The target is a bacterial HTH marR-type domain-containing protein.

Target sequence: MRKSRRTPAGDALTNLMLDLFRLNSLLLTAGDRLVAPLGLTSARWQILGAIVQVERPQPVAWLARDLGGNRQNVQRIVNDLHAEGLVAFEANPHHRRAQLVVLTDKGRRAFDAAMALQMPWVNSLSEGLAVKDLQTVHRIVAALRTKLESDVEAQT

Starting binder sequence: GKLKIDNPKKFVRQLFKELIIIGKDTKKLKELKKEVKRVIKKYEFSPEDQENLEDLLSVIDVILEMQ

Here is the predicted structure of the unmutated complex.
Amino acid sequence: MRKSRRTPAGDALTNLMLDLFRLNSLLLTAGDRLVAPLGLTSARWQILGAIVQVERPQPVAWLARDLGGNRQNVQRIVNDLHAEGLVAFEANPHHRRAQLVVLTDKGRRAFDAAMALQMPWVNSLSEGLAVKDLQTVHRIVAALRTKLESDVEAQT
Amino acid sequence: GKLKIDNPKKFVRQLFKELIIIGKDTKKLKELKKEVKRVIKKYEFSPEDQENLEDLLSVIDVILEMQ
């Protein structure tokens, strides 16, 4: 057996991370195909979801942080969604130039339709996978996400 | 009374697959909507399957709206 300076857990995590990158690419492509009839992409869908999740309106900078995305790219997508009537901008009383992003009724209907398309798709994709295994993977990914988010916050 | 379908969950799943294939084709979307409405009137479905069929109708309407 080869000896590595990485621990056994470090080696296992390295392999997991390589597959997570591949899985992410495949999920984005599948999402693009699934929601294309709605005039959406995976990226647009994720931004709509982030707006729905935060309960109160947030500016683009907050949405980009929540999504782990590039601020300029998220702004570009939000502007496209605004032009299509899926989101609107509201004044931000705390920051004159950081407008709040809200979902319009049309945007809410598009998001709900995307979720309706996703349900039979994800049910099919999960066939043959044990619920306990999926929950374990989710817990590990969430723990890693928390560790990495703590590192980023400490550097700002 | 209403008729029964042998495998209603498989039938509903196939309708969602057909919707994805149709995409933005307005004529085919309107035809599918008519067919789903006819099927709901003619056949008995569980509450869950009925709800999924109503979701499919709603998705078709949203796709047509986004045109």
């Amino acid at each position: 057996m080869r000896k590595s300076r990485r621990t056994p857990a470090g080696d296992a995590l390295t392999n997991l991370m390589l597959d997570l990158f591949r899985l992410n690419s495949l999920l984005l492509t599948a999402g693009d195909r699934l929601v294309a009839p709605l005039g959406l992409t995976s990226a647009r869908w994720q931004i709509l979801g982030a707006i729905v999740q935060v309960e109160r309106p947030q500016p683009v900078a907050w949405l980009a942080r929540d999504l782990g995305g590039n601020r300029q790219n998220v702004q570009r997508i939000v502007n496209d969604l605004h032009a299509e009537g899926l989101v609107a901008f509201e004044a931000n009383p705390h920051h004159r130039r950081a407008q709040l992003v809200v979902l319009t009724d049309k945007g809410r209907r598009a998001f709900d339709a995307a979720m309706a398309l996703q349900m039979p798709w994800v049910n099919s994709l999960s066939e043959g996978l044990a619920v306990k295994d999926l929950q374990t993977v989710h817990r590990i990914v969430a723990a890693l996400r928390t560790k990495l988010e703590s590192d980023v916050e400490a550097q700002t | 009374g209403k008729l029964k379908i042998d495998n209603p969950k498989k039938f509903v799943r196939q309708l969602f697959k057909e919707l994805i294939i149709i995409g933005k084709d307005t004529k085919k979307l309107k035809e599918l909507k008519k067919e789903v409405k006819r099927v709901i009137k003619k056949y008995e479905f569980s509450p869950e399957d009925q709800e999924n069929l109503e979701d499919l109708l709603s998705v078709i309407d949203v796709i047509l709206e986004m045109q």

All structures and binding outcomes here are computed predictions, and none has been measured.

Is F16M, K24Y and M66L a neutral combination for predicted binding?

Prediction: No, it is very detrimental. On the binder's first helix, M16 keeps phenylalanine's contacts with target L117 and P120, but in the following loop Y24 loses target P37. On the third helix, L66 trades target A110 for L38. Binder I20 and I63 also lose nonpolar contacts, suggesting a looser fit. The starting design remains the running best.

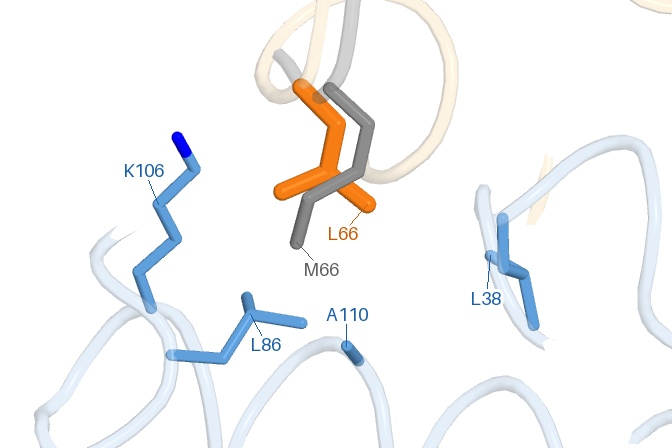
M66L near target L38, L86, K106 and A110, with the old side chain gray, the new one orange and target residues blue. Dashes in these pictures mark polar contacts in a single prediction; a bond that most other predictions lack is treated as absent in the text.

Is the F16L, K24H variant predicted to bind more strongly than the running best?

Prediction: No, more weakly. H24 keeps target P37 and hydrogen-bonds to the backbone of target A36. However, the smaller L16 reaches only target P120, and both it and binder I20 lose target L117, which may outweigh the new bond.

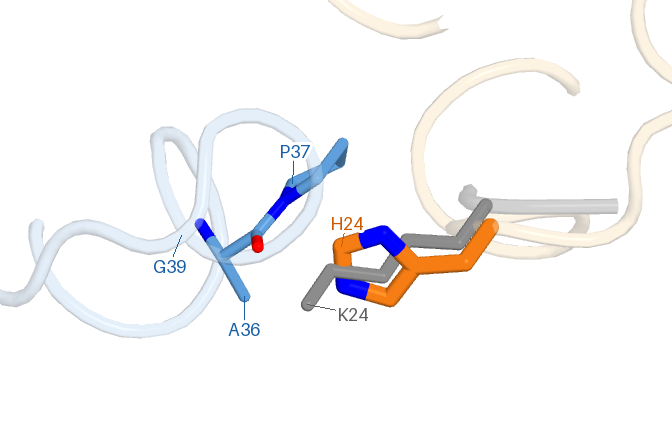
K24H near target A36, P37 and G39.

Does combining I20Y, K24Y and I63W raise, lower or preserve predicted binding?

Prediction: It lowers it sharply, and the complex cannot be modelled reliably. Binder I20 lay against target L34 and L117, and binder I63 against target P37 and L38. Large aromatic rings may not fit these spaces.

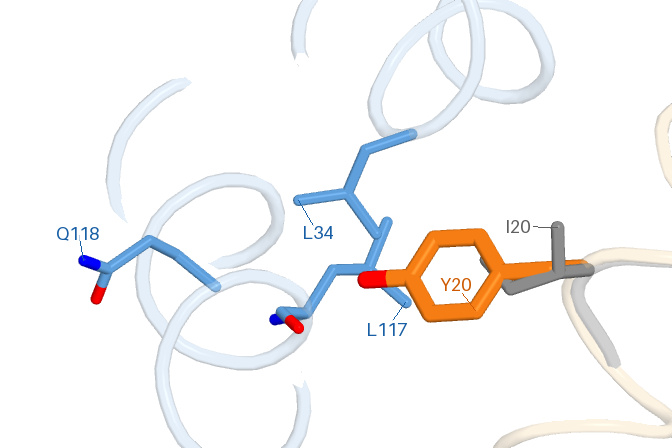
I20Y overlaid on the earlier design's pose, near target L34, L117 and Q118.

Is L19V with K24R neutral as far as predicted binding goes?

Prediction: No, it is beneficial. R24 keeps lysine's contact with target P37 and adds a hydrogen bond to its backbone, a natural role for arginine's long, donor-rich side chain. V19 only grazes target P37 and L117. The bond is a plausible cause, though neither change is tested alone. This variant becomes the running best.

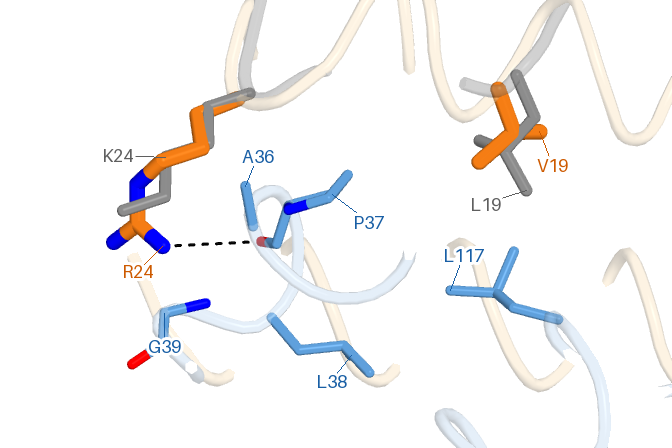
K24R and L19V near target A36, P37, L38 and L117.

Is the R24Y, E65W variant a stronger predicted binder than the running best?

Prediction: No, far weaker. Y24 rests on target A36 and P37 without the backbone bond. On the third helix, W65 lies against target K106 and R109 but gives up glutamate's salt bridge to R109. Nonpolar contact seems a poor substitute for these polar links, and binder V62 and M66 lose contacts too.

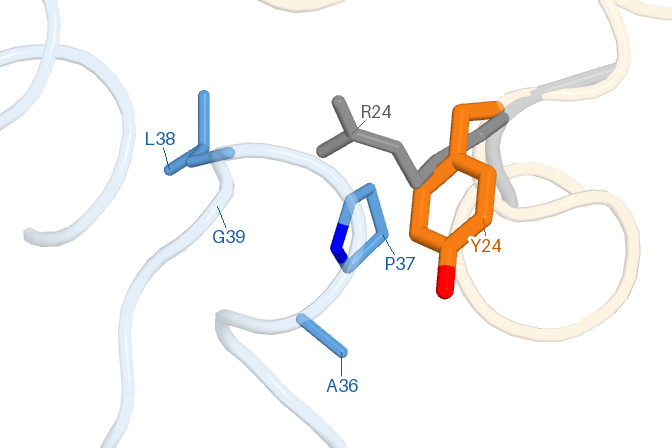
R24Y near target A36, P37, L38 and G39.

Do F16M, V19L, R24S and N52V together raise, lower or preserve predicted binding?

Prediction: They lower it greatly. M16 still meets target L117 and P120, while binder positions 19 and 52 stay peripheral. The clearest loss is at S24, apparently too short to reach target P37. Binder M66 also slips off target L38.

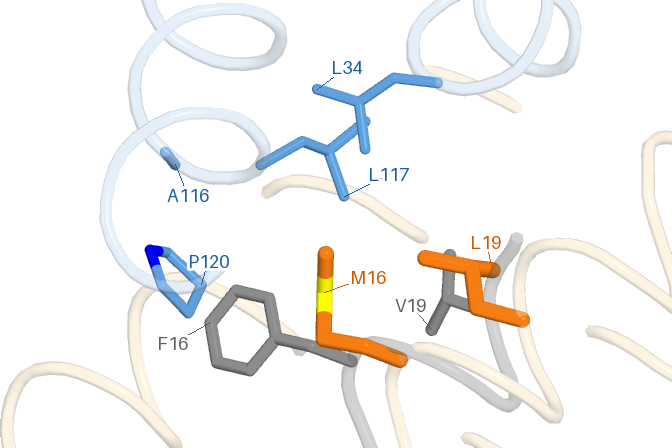
F16M and V19L near target L34, A116, L117 and P120.

Is the combination V19T, R24F and N52S predicted to be neutral?

Prediction: No, it is detrimental. F24 covers target A36 and P37, but its ring cannot donate arginine's hydrogen bond. T19 and S52 lose what were only faint contacts, so position 24 is the likelier cause.

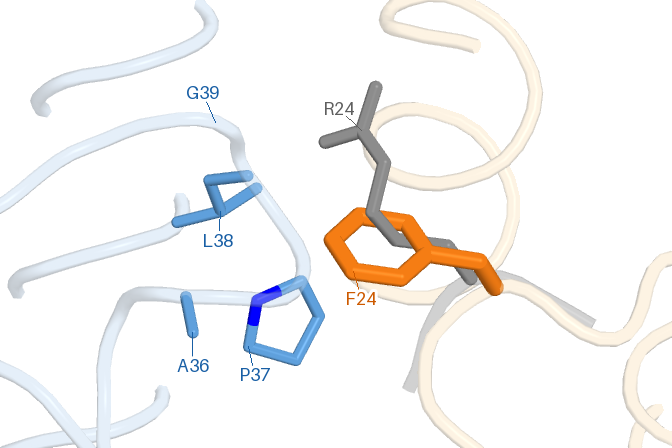
R24F near target A36, P37, L38 and G39.

Is the R13H, F16Y, G23A, R24S variant expected to bind more strongly than the running best?

Prediction: No, far more weakly. H13 exchanges a faint contact with target E127 for P120, Y16 shifts from target L117 to A116, and A23 settles against target P37. S24 again loses its hold, and binder I20, I63 and M66 lose target L34, L38 and L86 respectively, suggesting widespread loosening.

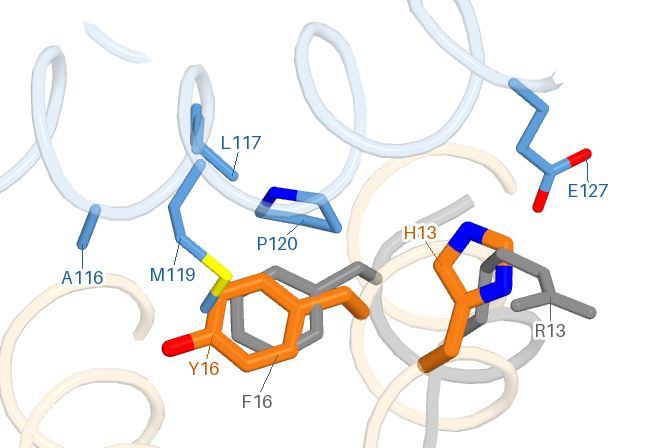
F16Y and R13H near target A116, L117, P120 and E127.

Do F16Y, K42E and M66L raise, lower or preserve predicted binding?

Prediction: They raise it. Y16 keeps a ring against target L117 and P120, L66 retains target L38, K106 and A110 but not L86, and E42 on the second helix makes no lasting target contact. These contacts do not explain the gain. F16Y and M66L each appeared in a losing variant, so accompanying changes matter. This variant becomes the running best.

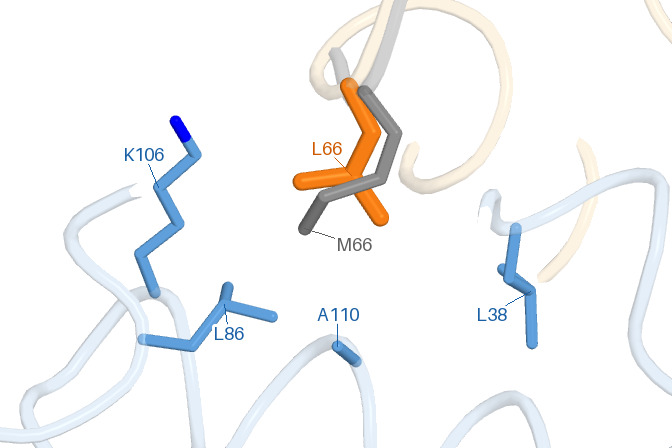
M66L near target L38, L86, K106 and A110.

Is Y16N with E65K neutral for predicted binding?

Prediction: No, it is strongly detrimental. Small, polar N16 keeps target P120 but loses L117. K65 breaks the salt bridge and brings a like charge near target R109, while binder L66 loses target A110. Either change could be costly.

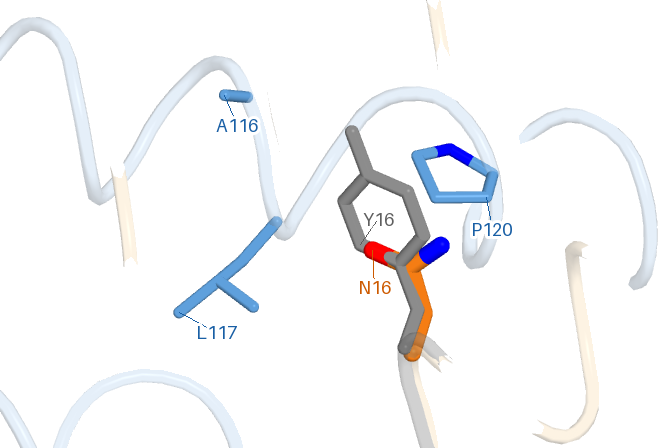
Y16N near target A116, L117 and P120.

Is the I5V, I20V, L32K, D49K variant a stronger predicted binder than the running best?

Prediction: Yes, stronger. V20 keeps isoleucine's contact with target L34, and the other changed residues make no consistent target contact. Elsewhere, binder K9 gains a salt bridge to target E127, and binder R13 gains contact with target S124. The benefit may therefore be indirect. This variant becomes the running best.

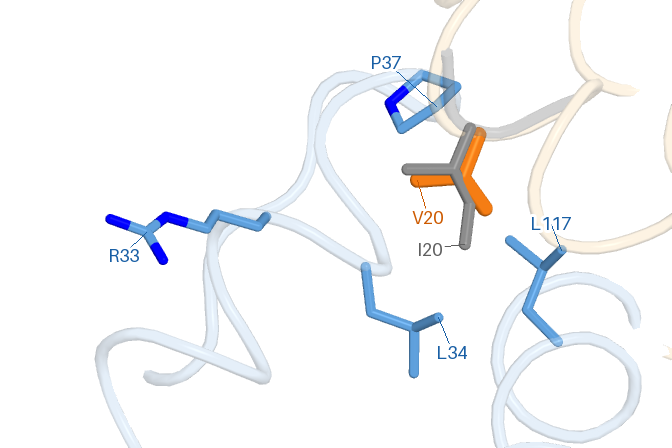
I20V near target R33, L34, P37 and L117.

Do Y16W, E65K and L66R raise, lower or preserve predicted binding?

Prediction: They lower it sharply, leaving no trustworthy binding arrangement. Tryptophan may crowd target L117 and P120. K65 removes the partner of target R109, and R66 puts a charge where leucine met target L38, K106 and A110.

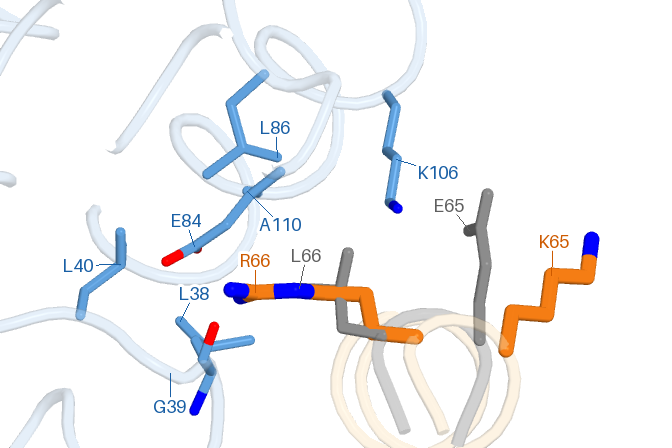
L66R and E65K overlaid on the earlier design's pose, near target L38, L86, K106 and A110.

Is R13E with I63E predicted to be a neutral pair?

Prediction: No, it is very detrimental, and the binder's placement becomes uncertain. Binder R13 formed a salt bridge with target E127, which glutamate would repel. E63 puts a charge where isoleucine met the nonpolar target residues P37 and L38.

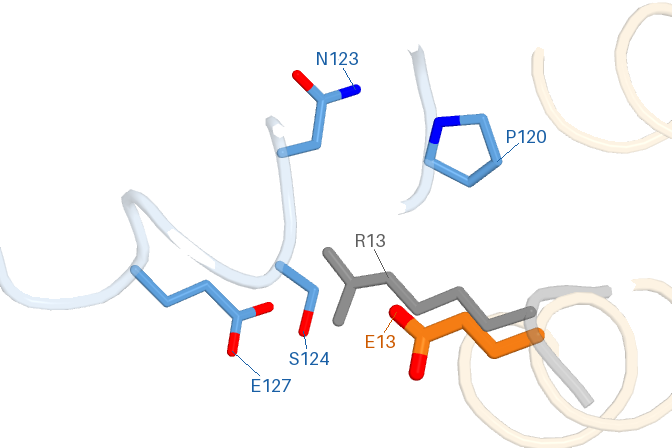
R13E near target P120, N123, S124 and E127.

Is the K9R, V62L, I63V, L66F variant expected to bind more strongly than the running best?

Prediction: No, much more weakly. R9 loses the bridge to target E127 despite keeping its charge. L62 loses target L38 and A113, and V63 loses L38 too. F66 keeps leucine's partners and binder R13 gains a hydrogen bond to target S124, evidently without compensating. Shape seems to matter as well as hydrophobicity.

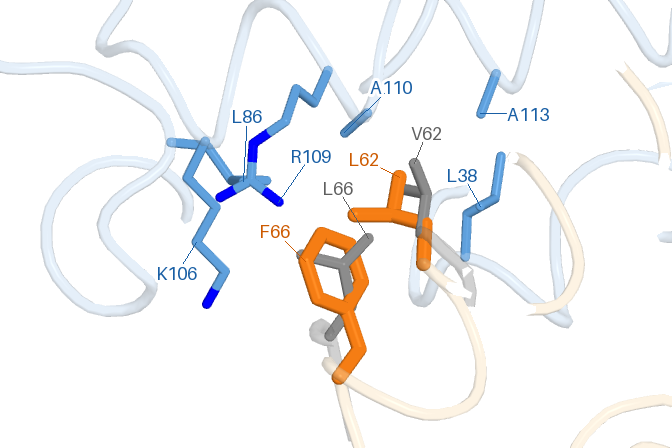
L66F and V62L near target L38, K106, R109, A110 and A113.

Does R13L with I63E raise, lower or preserve predicted binding?

Prediction: It lowers it greatly, with no dependable model of the complex. L13 would neither repel target E127 nor pair with it, so repulsion there is not needed for the loss. The recurring E63 is suspect, but it is never tested with R13 intact.

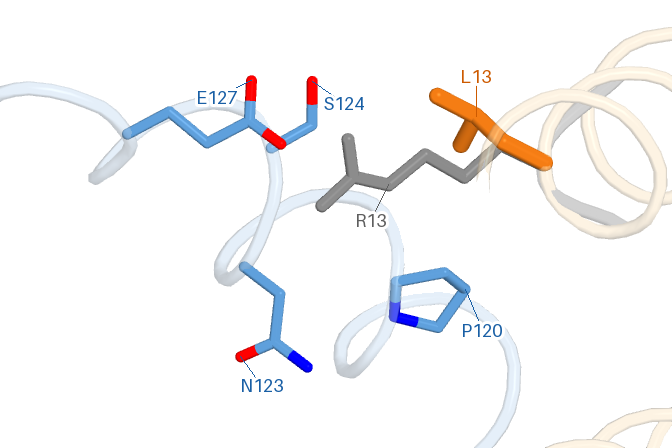
R13L near target P120, N123, S124 and E127.

Is the combination Y16E, R24K, E65K and L66K neutral for predicted binding?

Prediction: No, it is highly detrimental, and the model cannot place the binder with confidence. E16 and K66 put charges at largely nonpolar sites, K65 removes the acid facing target R109, and K24 restores a residue that earlier lacked the bond to target P37.

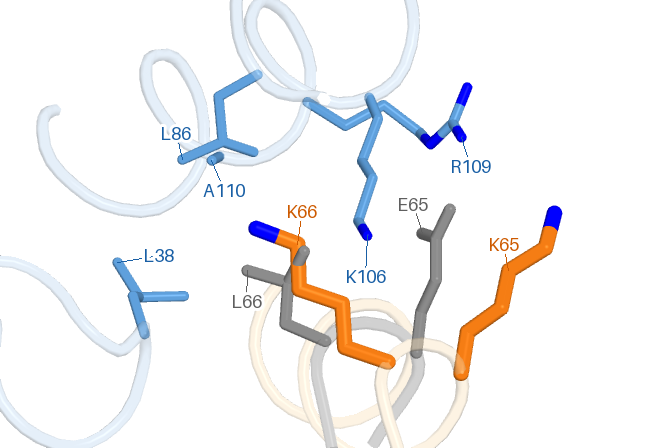
L66K and E65K overlaid on the earlier design's pose, near target L38, K106, R109 and A110.

Is the K9Q, V20T, L66M variant a stronger predicted binder than the running best?

Prediction: No, weaker. Uncharged Q9 loses the bridge to target E127, and the more polar T20 only brushes target L34, P37 and L117. M66 keeps leucine's partners and adds target L86, so the cost more likely lies with the other changes.

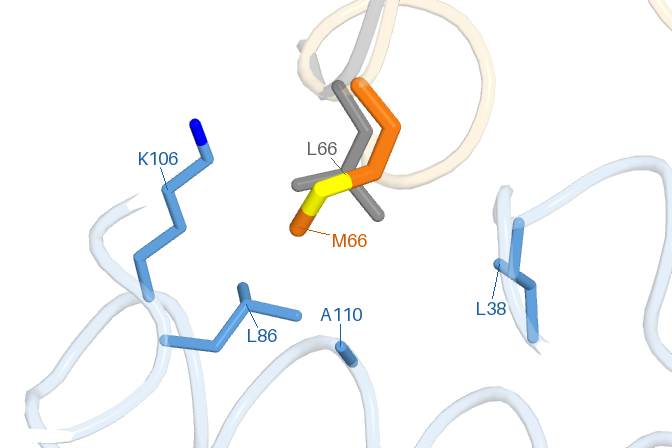
L66M near target L38, L86, K106 and A110.

Do K9L, Y16L, R24L and V62F raise, lower or preserve predicted binding?

Prediction: They lower it steeply, and no reliable pose emerges. The leucines remove the groups that bonded to target E127 and P37, along with the ring against target L117. F62 may be too bulky for valine's place among target L38, R109 and A113.

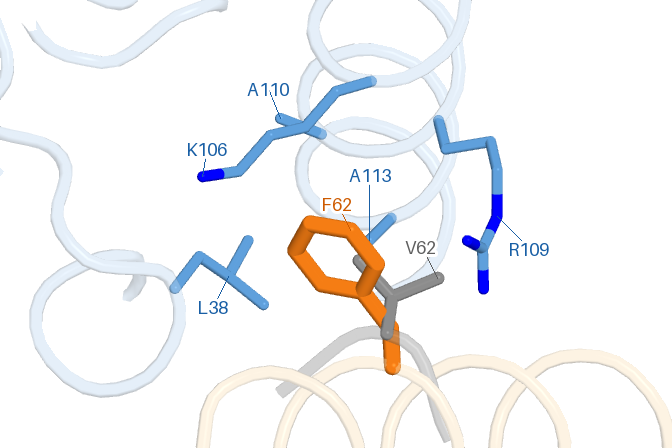
V62F near target L38, R109, A110 and A113.

Is Y16M with R24G neutral as far as predicted binding goes?

Prediction: No, it is strongly detrimental. M16 retains target L117 and P120, but glycine has no side chain to hold target P37. Binder V62 and L66 also lose target L38 and A110 respectively, so losing the loop's anchor may unsettle the third helix.

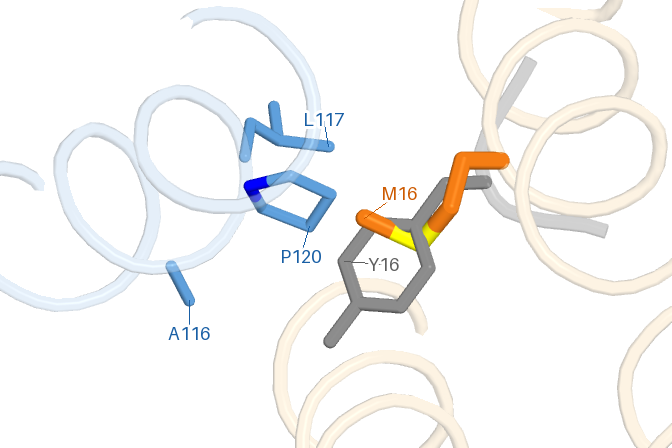
Y16M near target A116, L117 and P120.

The best design overall carries L19V and K24R, then F16Y, K42E and M66L, then I5V, I20V, L32K and D49K. It is predicted to bind far better than the starting design, with a confidently modelled interface.

Final binder sequence: GKLKVDNPKKFVRQLYKEVVIIGRDTKKLKEKKKEVKRVIKEYEFSPEKQENLEDLLSVIDVILELQ

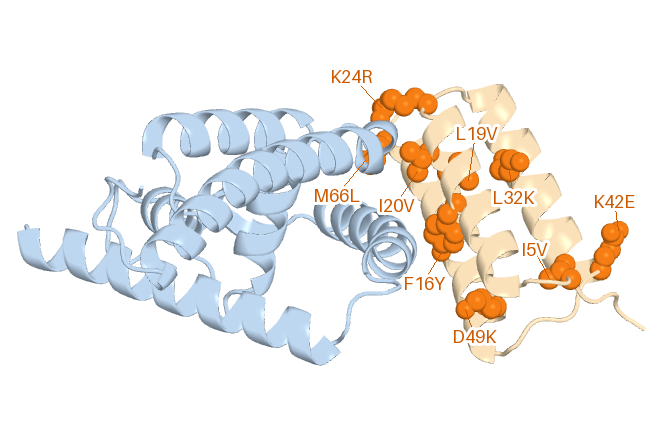
The final complex, with the target pale blue, the binder pale orange and side chains that differ from the start as orange spheres.

The predictions favor a close-fitting nonpolar core, although every variant combines changes, so individual preferences remain inferences. The binder does best with tyrosine or phenylalanine at 16 against target L117 and P120, and valine or isoleucine at 20 against target L34. On its third helix, V59, V62, I63 and leucine or methionine at 66 cover target P37, L38, A110, A113 and L117.

Around that core, the predictions favor binder K9 and R13 facing target E127, binder E65 facing target R109, and binder R24 reaching the backbone of target P37. They argue against removing or reversing these charges, replacing R24, shrinking position 16, putting charges in the core, and adding bulky rings at 20, 62 or 63.